The target is a bacterial PIN domain protein.

Target sequence: MNKNKIEYLVETDILLDHLKNHSNSLSVLEKAMSSGICFTTVINSSELIYSVNSKNEKDILLSLLNALKVLGLHSRYSLYVDEYIGKVLSVRDAIICTVAKLNKLLILTDDTKKFENSGIKVLTSKDL

Starting minibinder sequence: NDDEEAENRSYAADLLKDASSSIREYAKEGMSAILEEAIKVFEEAVKFFRDGDYRDAISAVQLAMLFLLRLMQ

Predicted structure:
């Protein structure tokens, strides 16, 4: 089977962009799903769930998360984060890089500076 | 590889089941342009799934589910 679809690790900012999109134009996330398969992580989903303040917001968020493949964190991932010492600024970002690397995903985000030294391929909204 | 294909088939099937259920519920409230578009993309995903193109099926059904999400908002 040929693999011709891009596999995105969708960062929290892109998920928030979709939740805030009230226009008739396609969101960045919808454009990404038109060209590929979208993943996120339990870190990203947790960040979003922790920030909601109403049942309606939570219901919408949970429906969004059901449309994506939310990756768990393997217990061994901590053994790879040292590859990112001096390359990203936080343990959180090092874990995101580890997920992307080990699952062969491209990171989709508009905060490109977080990952510019990581060695992980990054795509932005402008690339879609 | 065969393990990755089986995982993709299983995930695609789960998404298709969820999308189908959601479409049925919204259709009870009447048709809309967004629902029609979601159904069109969903039907494309079903065709990919039947053809064994599980990665294309996943991509299409993820998009259909995002269109269905617009009906909640």
């Amino acid at each position: 089977m040929n693999k011709n679809k891009i596999e995105y690790l969708v960062e929290t900012d892109i998920l928030l962009d979709h939740l805030k999109n009230h226009s008739n134009s396609l969101s960045v996330l919808e454009k990404a799903m038109s060209s590929g398969i979208c993943f996120t992580t339990v870190i990203n989903s947790s960040e979003l769930i922790y920030s909601v303040n109403s049942k309606n917001e939570k219901d919408i968020l949970l429906s969004l998360l059901n449309a994506l493949k939310v990756l768990g964190l393997h217990s061994r991932y901590s053994l790879y984060v040292d590859e990112y010492i001096g390359k990203v600024l936080s343990v959180r970002d090092a874990i995101i890089c580890t997920v992307a690397k080990l699952n062969k995903l491209l990171i989709l985000t508009d905060d490109t500076k977080k990952f510019e030294n990581s060695g992980i391929k990054v795509l932005t909204s402008k690339d879609l | 590889n065969d393990d990755e294909e089986a995982e993709n088939r299983s995930y695609a099937a789960d998404l298709l089941k969820d999308a189908s259920s959601s479409i049925r519920e919204y259709a009870k409230e009447g048709m809309s342009a967004i629902l029609e578009e979601a159904i069109k993309v969903f039907e494309e995903a079903v065709k990919f799934f039947r053809d064994g193109d599980y990665r294309d099926a996943i991509s299409a059904v993820q998009l259909a589910m995002l269109f269905l999400l617009r009906l909640m908002q």

All structures and binding effects here are model predictions, and experiments might show something different.

What do the binder mutations S59W and L66Y do to the starting design, our first baseline? Predicted binding is greatly reduced. In helix 3, S59 hydrogen-bonds to the backbone of target M33 and G36, while L66 nestles among target H18, L29, E30 and M33. The variant cannot be placed reliably, so crowding by the two aromatic rings is only an inference.

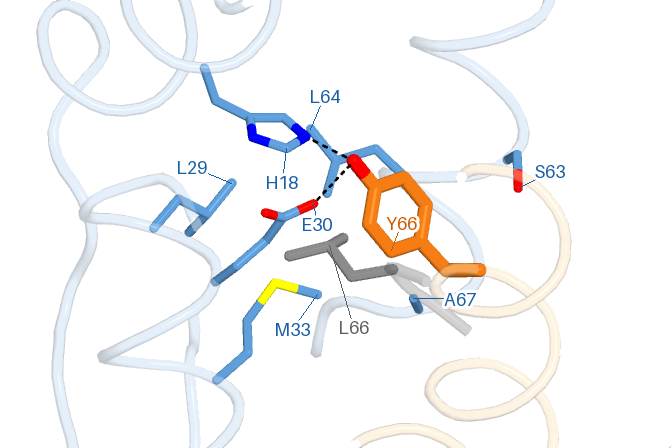
L66Y near target H18, L29, E30 and M33, with the old side chain gray, the new one orange and target residues blue. Dashes in these pictures mark polar contacts in a single prediction; only those that persist from model to model count as bonds in the text.

What about Y11R with F67R? Predicted affinity decreases sharply. In helix 1, R11 still reaches the target backbone and K69, but R67 barely grazes target E30, where phenylalanine lay against both L26 and E30. Losing that nonpolar cover may contribute.

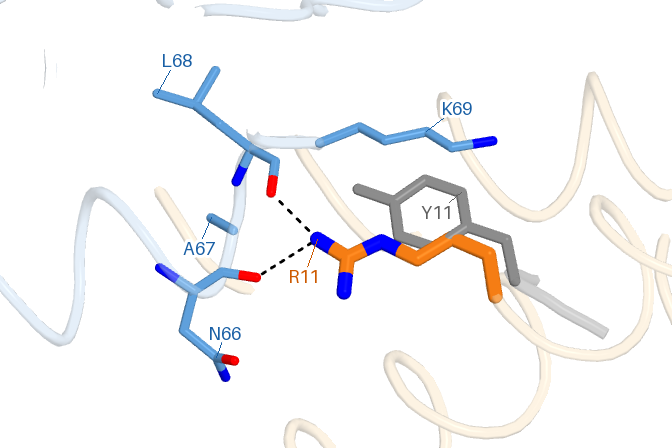
Y11R beside target N66, A67, L68 and K69.

How does the pair D56E and L63I fare? It is predicted to be strongly deleterious. In the baseline, D56 forms a salt bridge with target K5, and L63 rests on target E30, M33 and S34. No dependable binding arrangement emerges for the variant. Since charge and hydrophobicity are conserved, side-chain length or branching may matter.

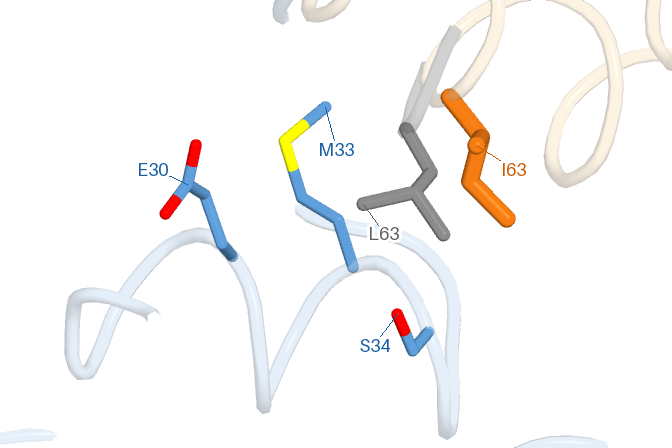
L63I beside target E30, M33 and S34.

What follows from E4P and F67L? The variant is predicted to bind more weakly. Binder E4 only brushes target K3, and proline makes no lasting contact, though it could disturb helix 1. L67 loses the ring's contacts with target L26 and E30, suggesting that hydrophobicity without the same reach is insufficient.

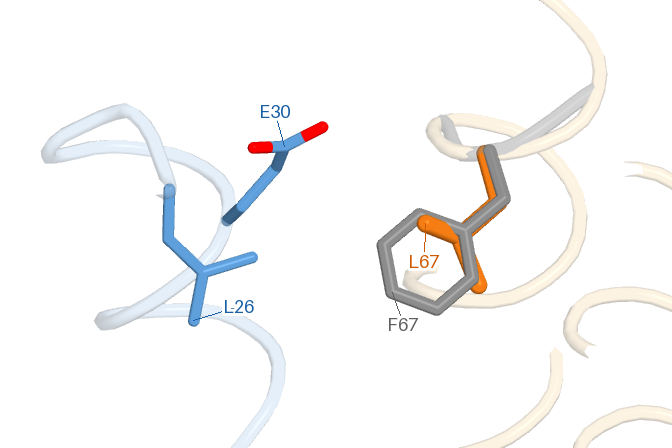
F67L with target L26 and E30.

And if the binder carries E7Q and D56R? There is a large decrease in predicted affinity. Position 7 has no stable contact in either form. R56 hydrogen-bonds to the backbone of target K3, but puts a positive charge beside target K5, plausibly turning the former attraction into repulsion.

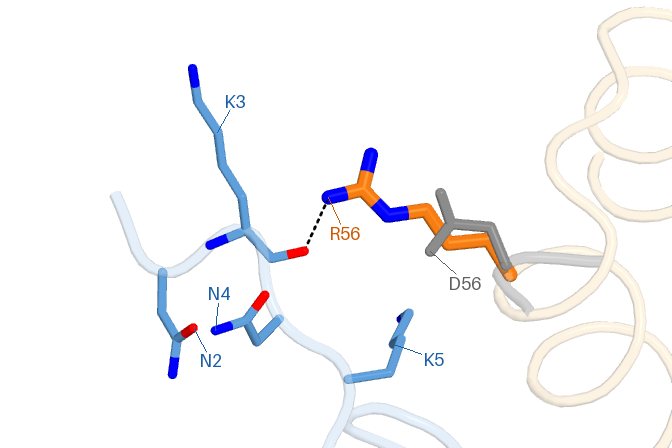
D56R beside target N2, K3, N4 and K5.

What happens with L66M and L69V? Predicted binding is improved, and this variant becomes the baseline. M66 keeps leucine's partners and also reaches target L64, as may suit a longer, flexible side chain. The smaller V69 gives up target I60 but stays on S63 and L64, while binder Q73 gains a hydrogen bond to the backbone of target L19. Either mutation, or both, could be responsible.

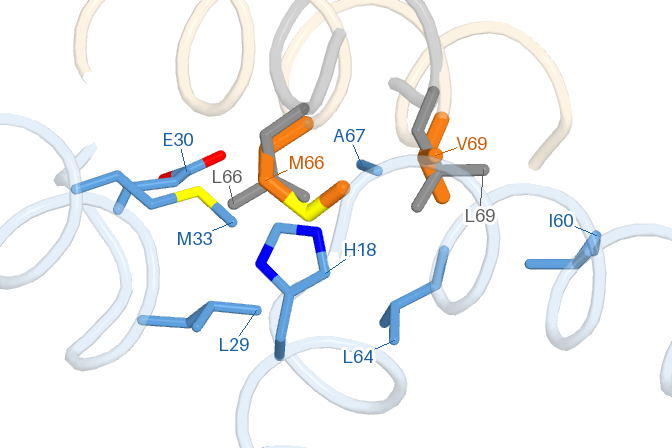
L66M and L69V among target H18, L29, M33, I60 and L64.

How do Y11W and R55Q affect this baseline? Predicted affinity increases, and both are carried forward. W11 trades tyrosine's hydrogen bonds to the target backbone for packing on the strand residues I37 and F39, while keeping K69. Q55 replaces the salt bridge to target E7 with a hydrogen bond and lies against K5 and I37. The broader ring on a nonpolar patch is a plausible cause, though its effect is not isolated.

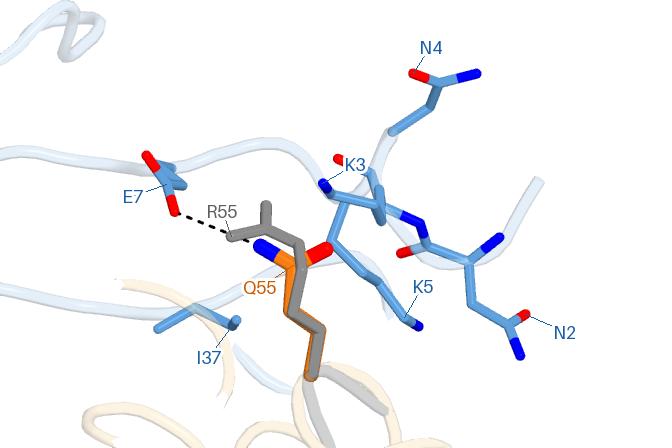
R55Q near target K5, E7 and I37.

What is the effect of D56L with M72H? The pair is predicted to be deleterious. L56 still touches target K5 but cannot form the salt bridge. Near the end of helix 3, H72 retains target D59 and I60 but loses methionine's contact with S63. Either loss could matter.

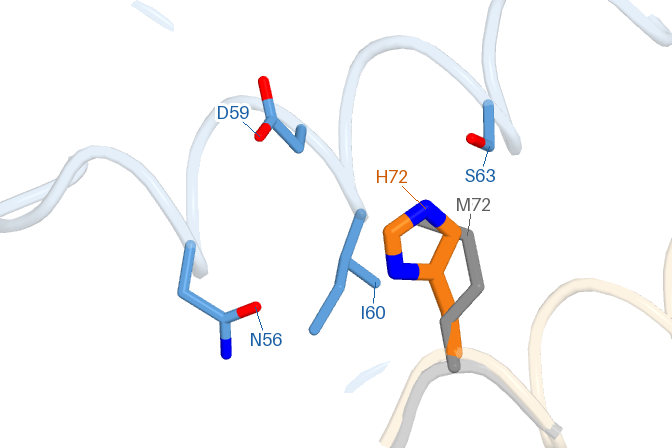
M72H near target D59, I60 and S63.

Where do W11R and L63G lead? The variant is predicted to bind far more weakly. Its position on the target is too uncertain for new contacts to be read. It lacks the ring that covered target I37 and F39 and the leucine that met E30, and glycine may also loosen helix 3.

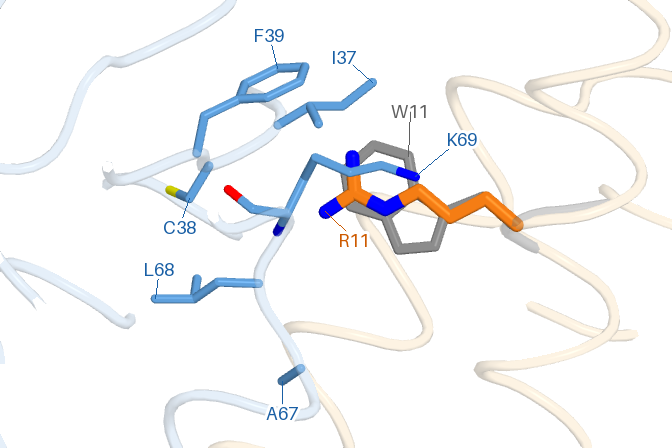
W11R overlaid on the baseline's pose, near target I37, F39 and K69.

What if L63I is paired with D56A? Predicted binding is greatly reduced. A56 loses the salt bridge and scarcely reaches target K5, while I63 contacts target M33 and S34 instead of E30. Binder S59 loses its bond to target G36, and F67 leaves target L26 and E30, suggesting that helix 3 sits differently.

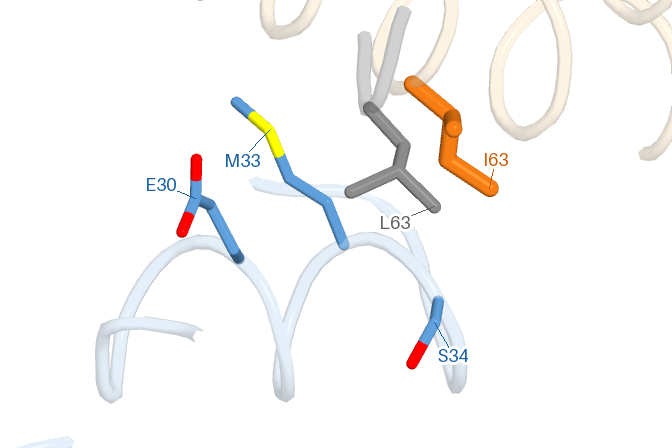
L63I with target E30, M33 and S34.

How does the binder respond to L63P and R70K? Its predicted affinity decreases steeply. K70 keeps the salt bridge to target E30 but lacks arginine's hydrogen bonds to the loop backbone at S23 and S25. P63 shifts from target E30 to M33, and binder S59 loses its bonds to the target backbone, consistent with proline distorting the helix.

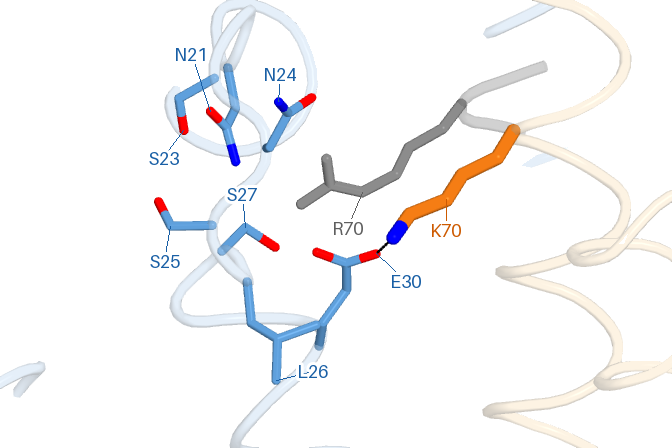
R70K near target S23, S25 and E30.

What comes of N1S and M65L? Predicted binding is essentially unchanged. The binder's first residue makes no persistent contact either way, and L65 rests on target A67 just as methionine does. Either nonpolar side chain seems adequate, and the baseline stays as it is.

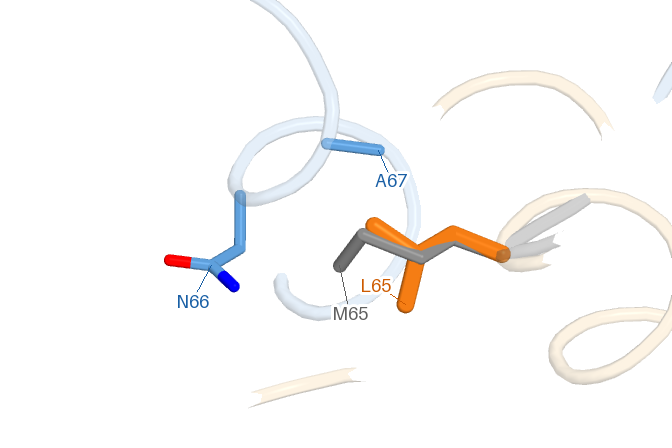
M65L beside target N66 and A67.

What about D18H together with Q62R? This combination is predicted to be strongly deleterious. Binder H18 loses aspartate's hydrogen bond to target N66. Q62 bridges the backbones of target C38 and A67, whereas R62 drops those bonds and brings its charge near target K69. Binder W11 also loses its packing, so the disturbance appears to spread.

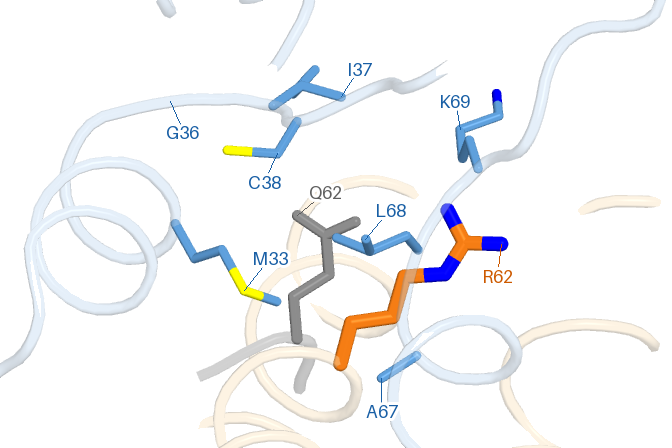
Q62R among target M33, C38, A67 and K69.

How do L15F and S59A fare? Predicted affinity decreases greatly. F15 adds target L68 to the existing contact with A67, but A59 has no hydroxyl to bond with the backbone of target M33 and G36. Binder D18 also lets go of target N66, and L63 and M66 leave target E30. The lost hydrogen bonds may outweigh the added packing.

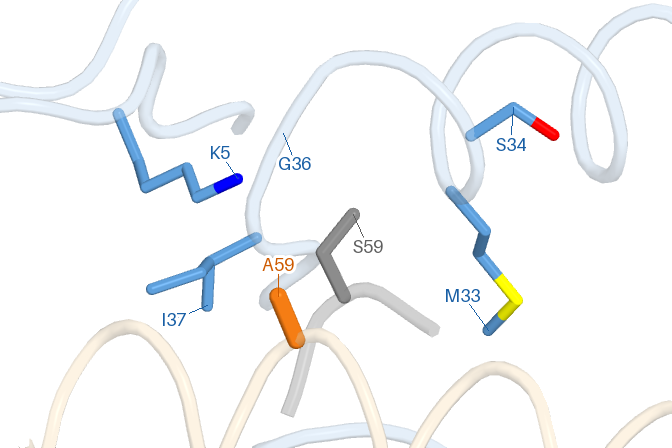
S59A near target K5, M33, G36 and I37.

What changes with L15R and D56T? The pair is predicted to be roughly neutral and is not kept. R15 exchanges packing on target A67 for hydrogen bonds to N66, and binder N8 gains one to target K69. Meanwhile T56 touches target K5 without a salt bridge, W11 leaves target I37 and F39, and Q55 loses its bond to target E7. Gains and losses may cancel.

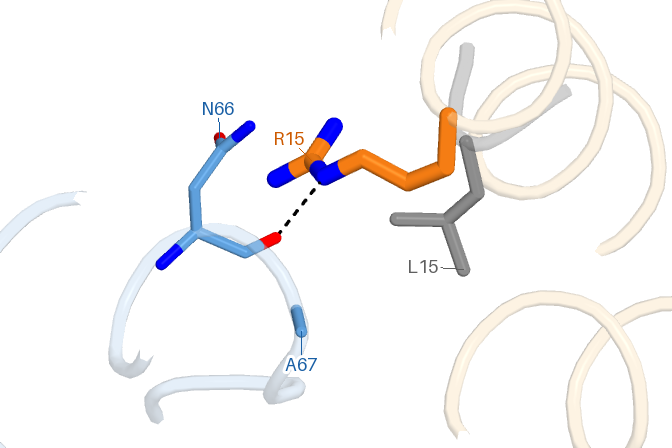
L15R beside target N66 and A67.

And N1T with L63Y? Predicted binding is reduced. Position 1 again has no lasting partner. Y63 spreads over target M33 and S34 as well as E30, but binder F67 loses target L26 and E30, and Q73 loses its bond to target L19. Tyrosine may gain contact at its neighbor's expense.

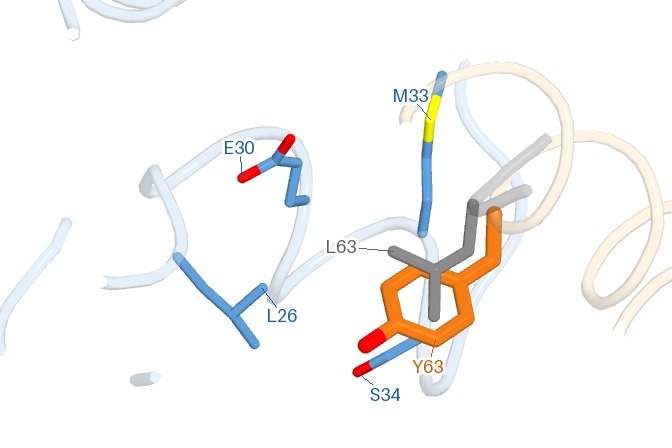
L63Y near target L26, E30, M33 and S34.

What do D18L and M66V bring? Predicted binding is about unchanged, so the baseline stands. L18 gives up the hydrogen bond to target N66. V66 loses target L29, E30 and L64 but keeps H18 and M33, and its backbone hydrogen-bonds to that histidine. New packing of binder L63 on target M33 and binder M65 on target N66 may compensate.

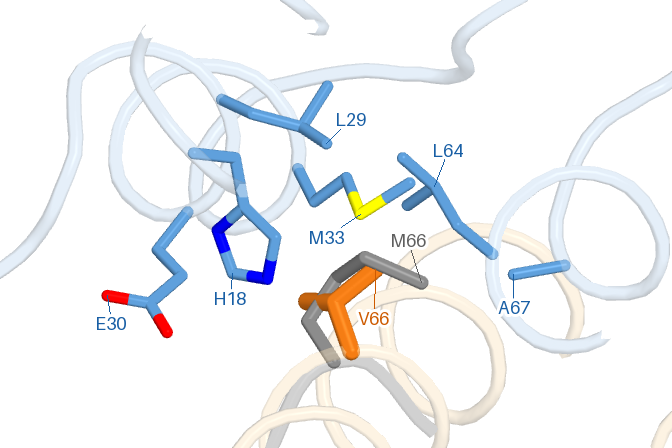
M66V among target H18, L29, E30, M33 and L64.

What happens with Q55Y and S59L? The variant is predicted to bind much more weakly. Y55 bonds to the backbone of target I6 in place of the E7 side chain. L59 touches target G36 and I37 but lacks serine's hydrogen bonds. The salt bridge from binder D56 to target K5 also disappears, as does some packing by L63 and F67, perhaps because the added bulk displaces helix 3.

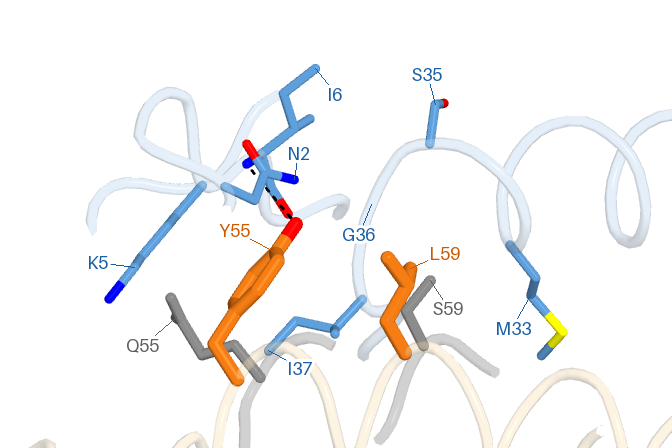
Q55Y and S59L near target K5, I6, G36 and I37.

The best design overall carries Y11W, R55Q, L66M and L69V, and is predicted to bind far more tightly than the starting design, with a confidently modelled interface.

Final sequence: NDDEEAENRSWAADLLKDASSSIREYAKEGMSAILEEAIKVFEEAVKFFRDGDYQDAISAVQLAMMFLVRLMQ

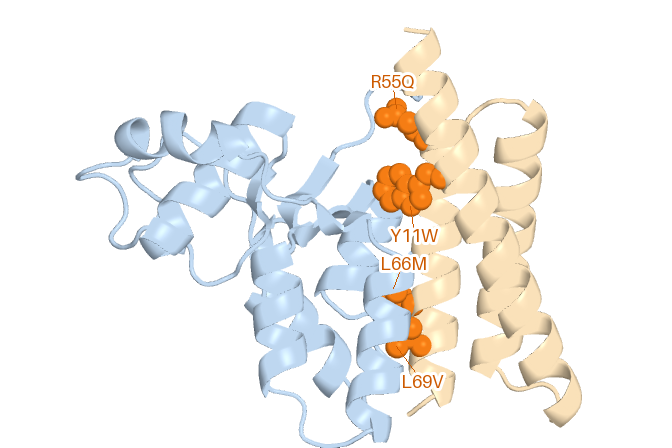
The final complex, with the target pale blue, the binder pale orange and the side chains of Y11W, R55Q, L66M and L69V as orange spheres.

What, then, does this target want from a binder? The predictions favor an interface carried by helix 3, with polar side chains that reach the target's backbone: a small serine at 59 for M33 and G36, a neutral glutamine at 62 for C38 and A67, and an arginine at 70 for S23 and S25 that also pairs with E30. Every variant replacing one of these has much weaker predicted binding, although each carries a second mutation.

Around them, the predictions favor nonpolar side chains of particular shapes: leucine at 63, phenylalanine at 67 over target L26 and E30, and methionine at 66 together with valine at 69. Tryptophan at 11, covering target I37 and F39 from helix 1, is favored in combination with glutamine at 55. Aspartate at 56 suits target K5, though threonine is tolerated alongside L15R, and binder positions 18, 65 and 66 also allow some latitude.

The predictions argue against positive charge at binder 56 or 62, next to target lysines, against enlarging S59 or removing its hydroxyl, and against isoleucine, glycine, proline or tyrosine at 63. Extra contact at one position appears to help little when it pulls the neighboring residues off the target.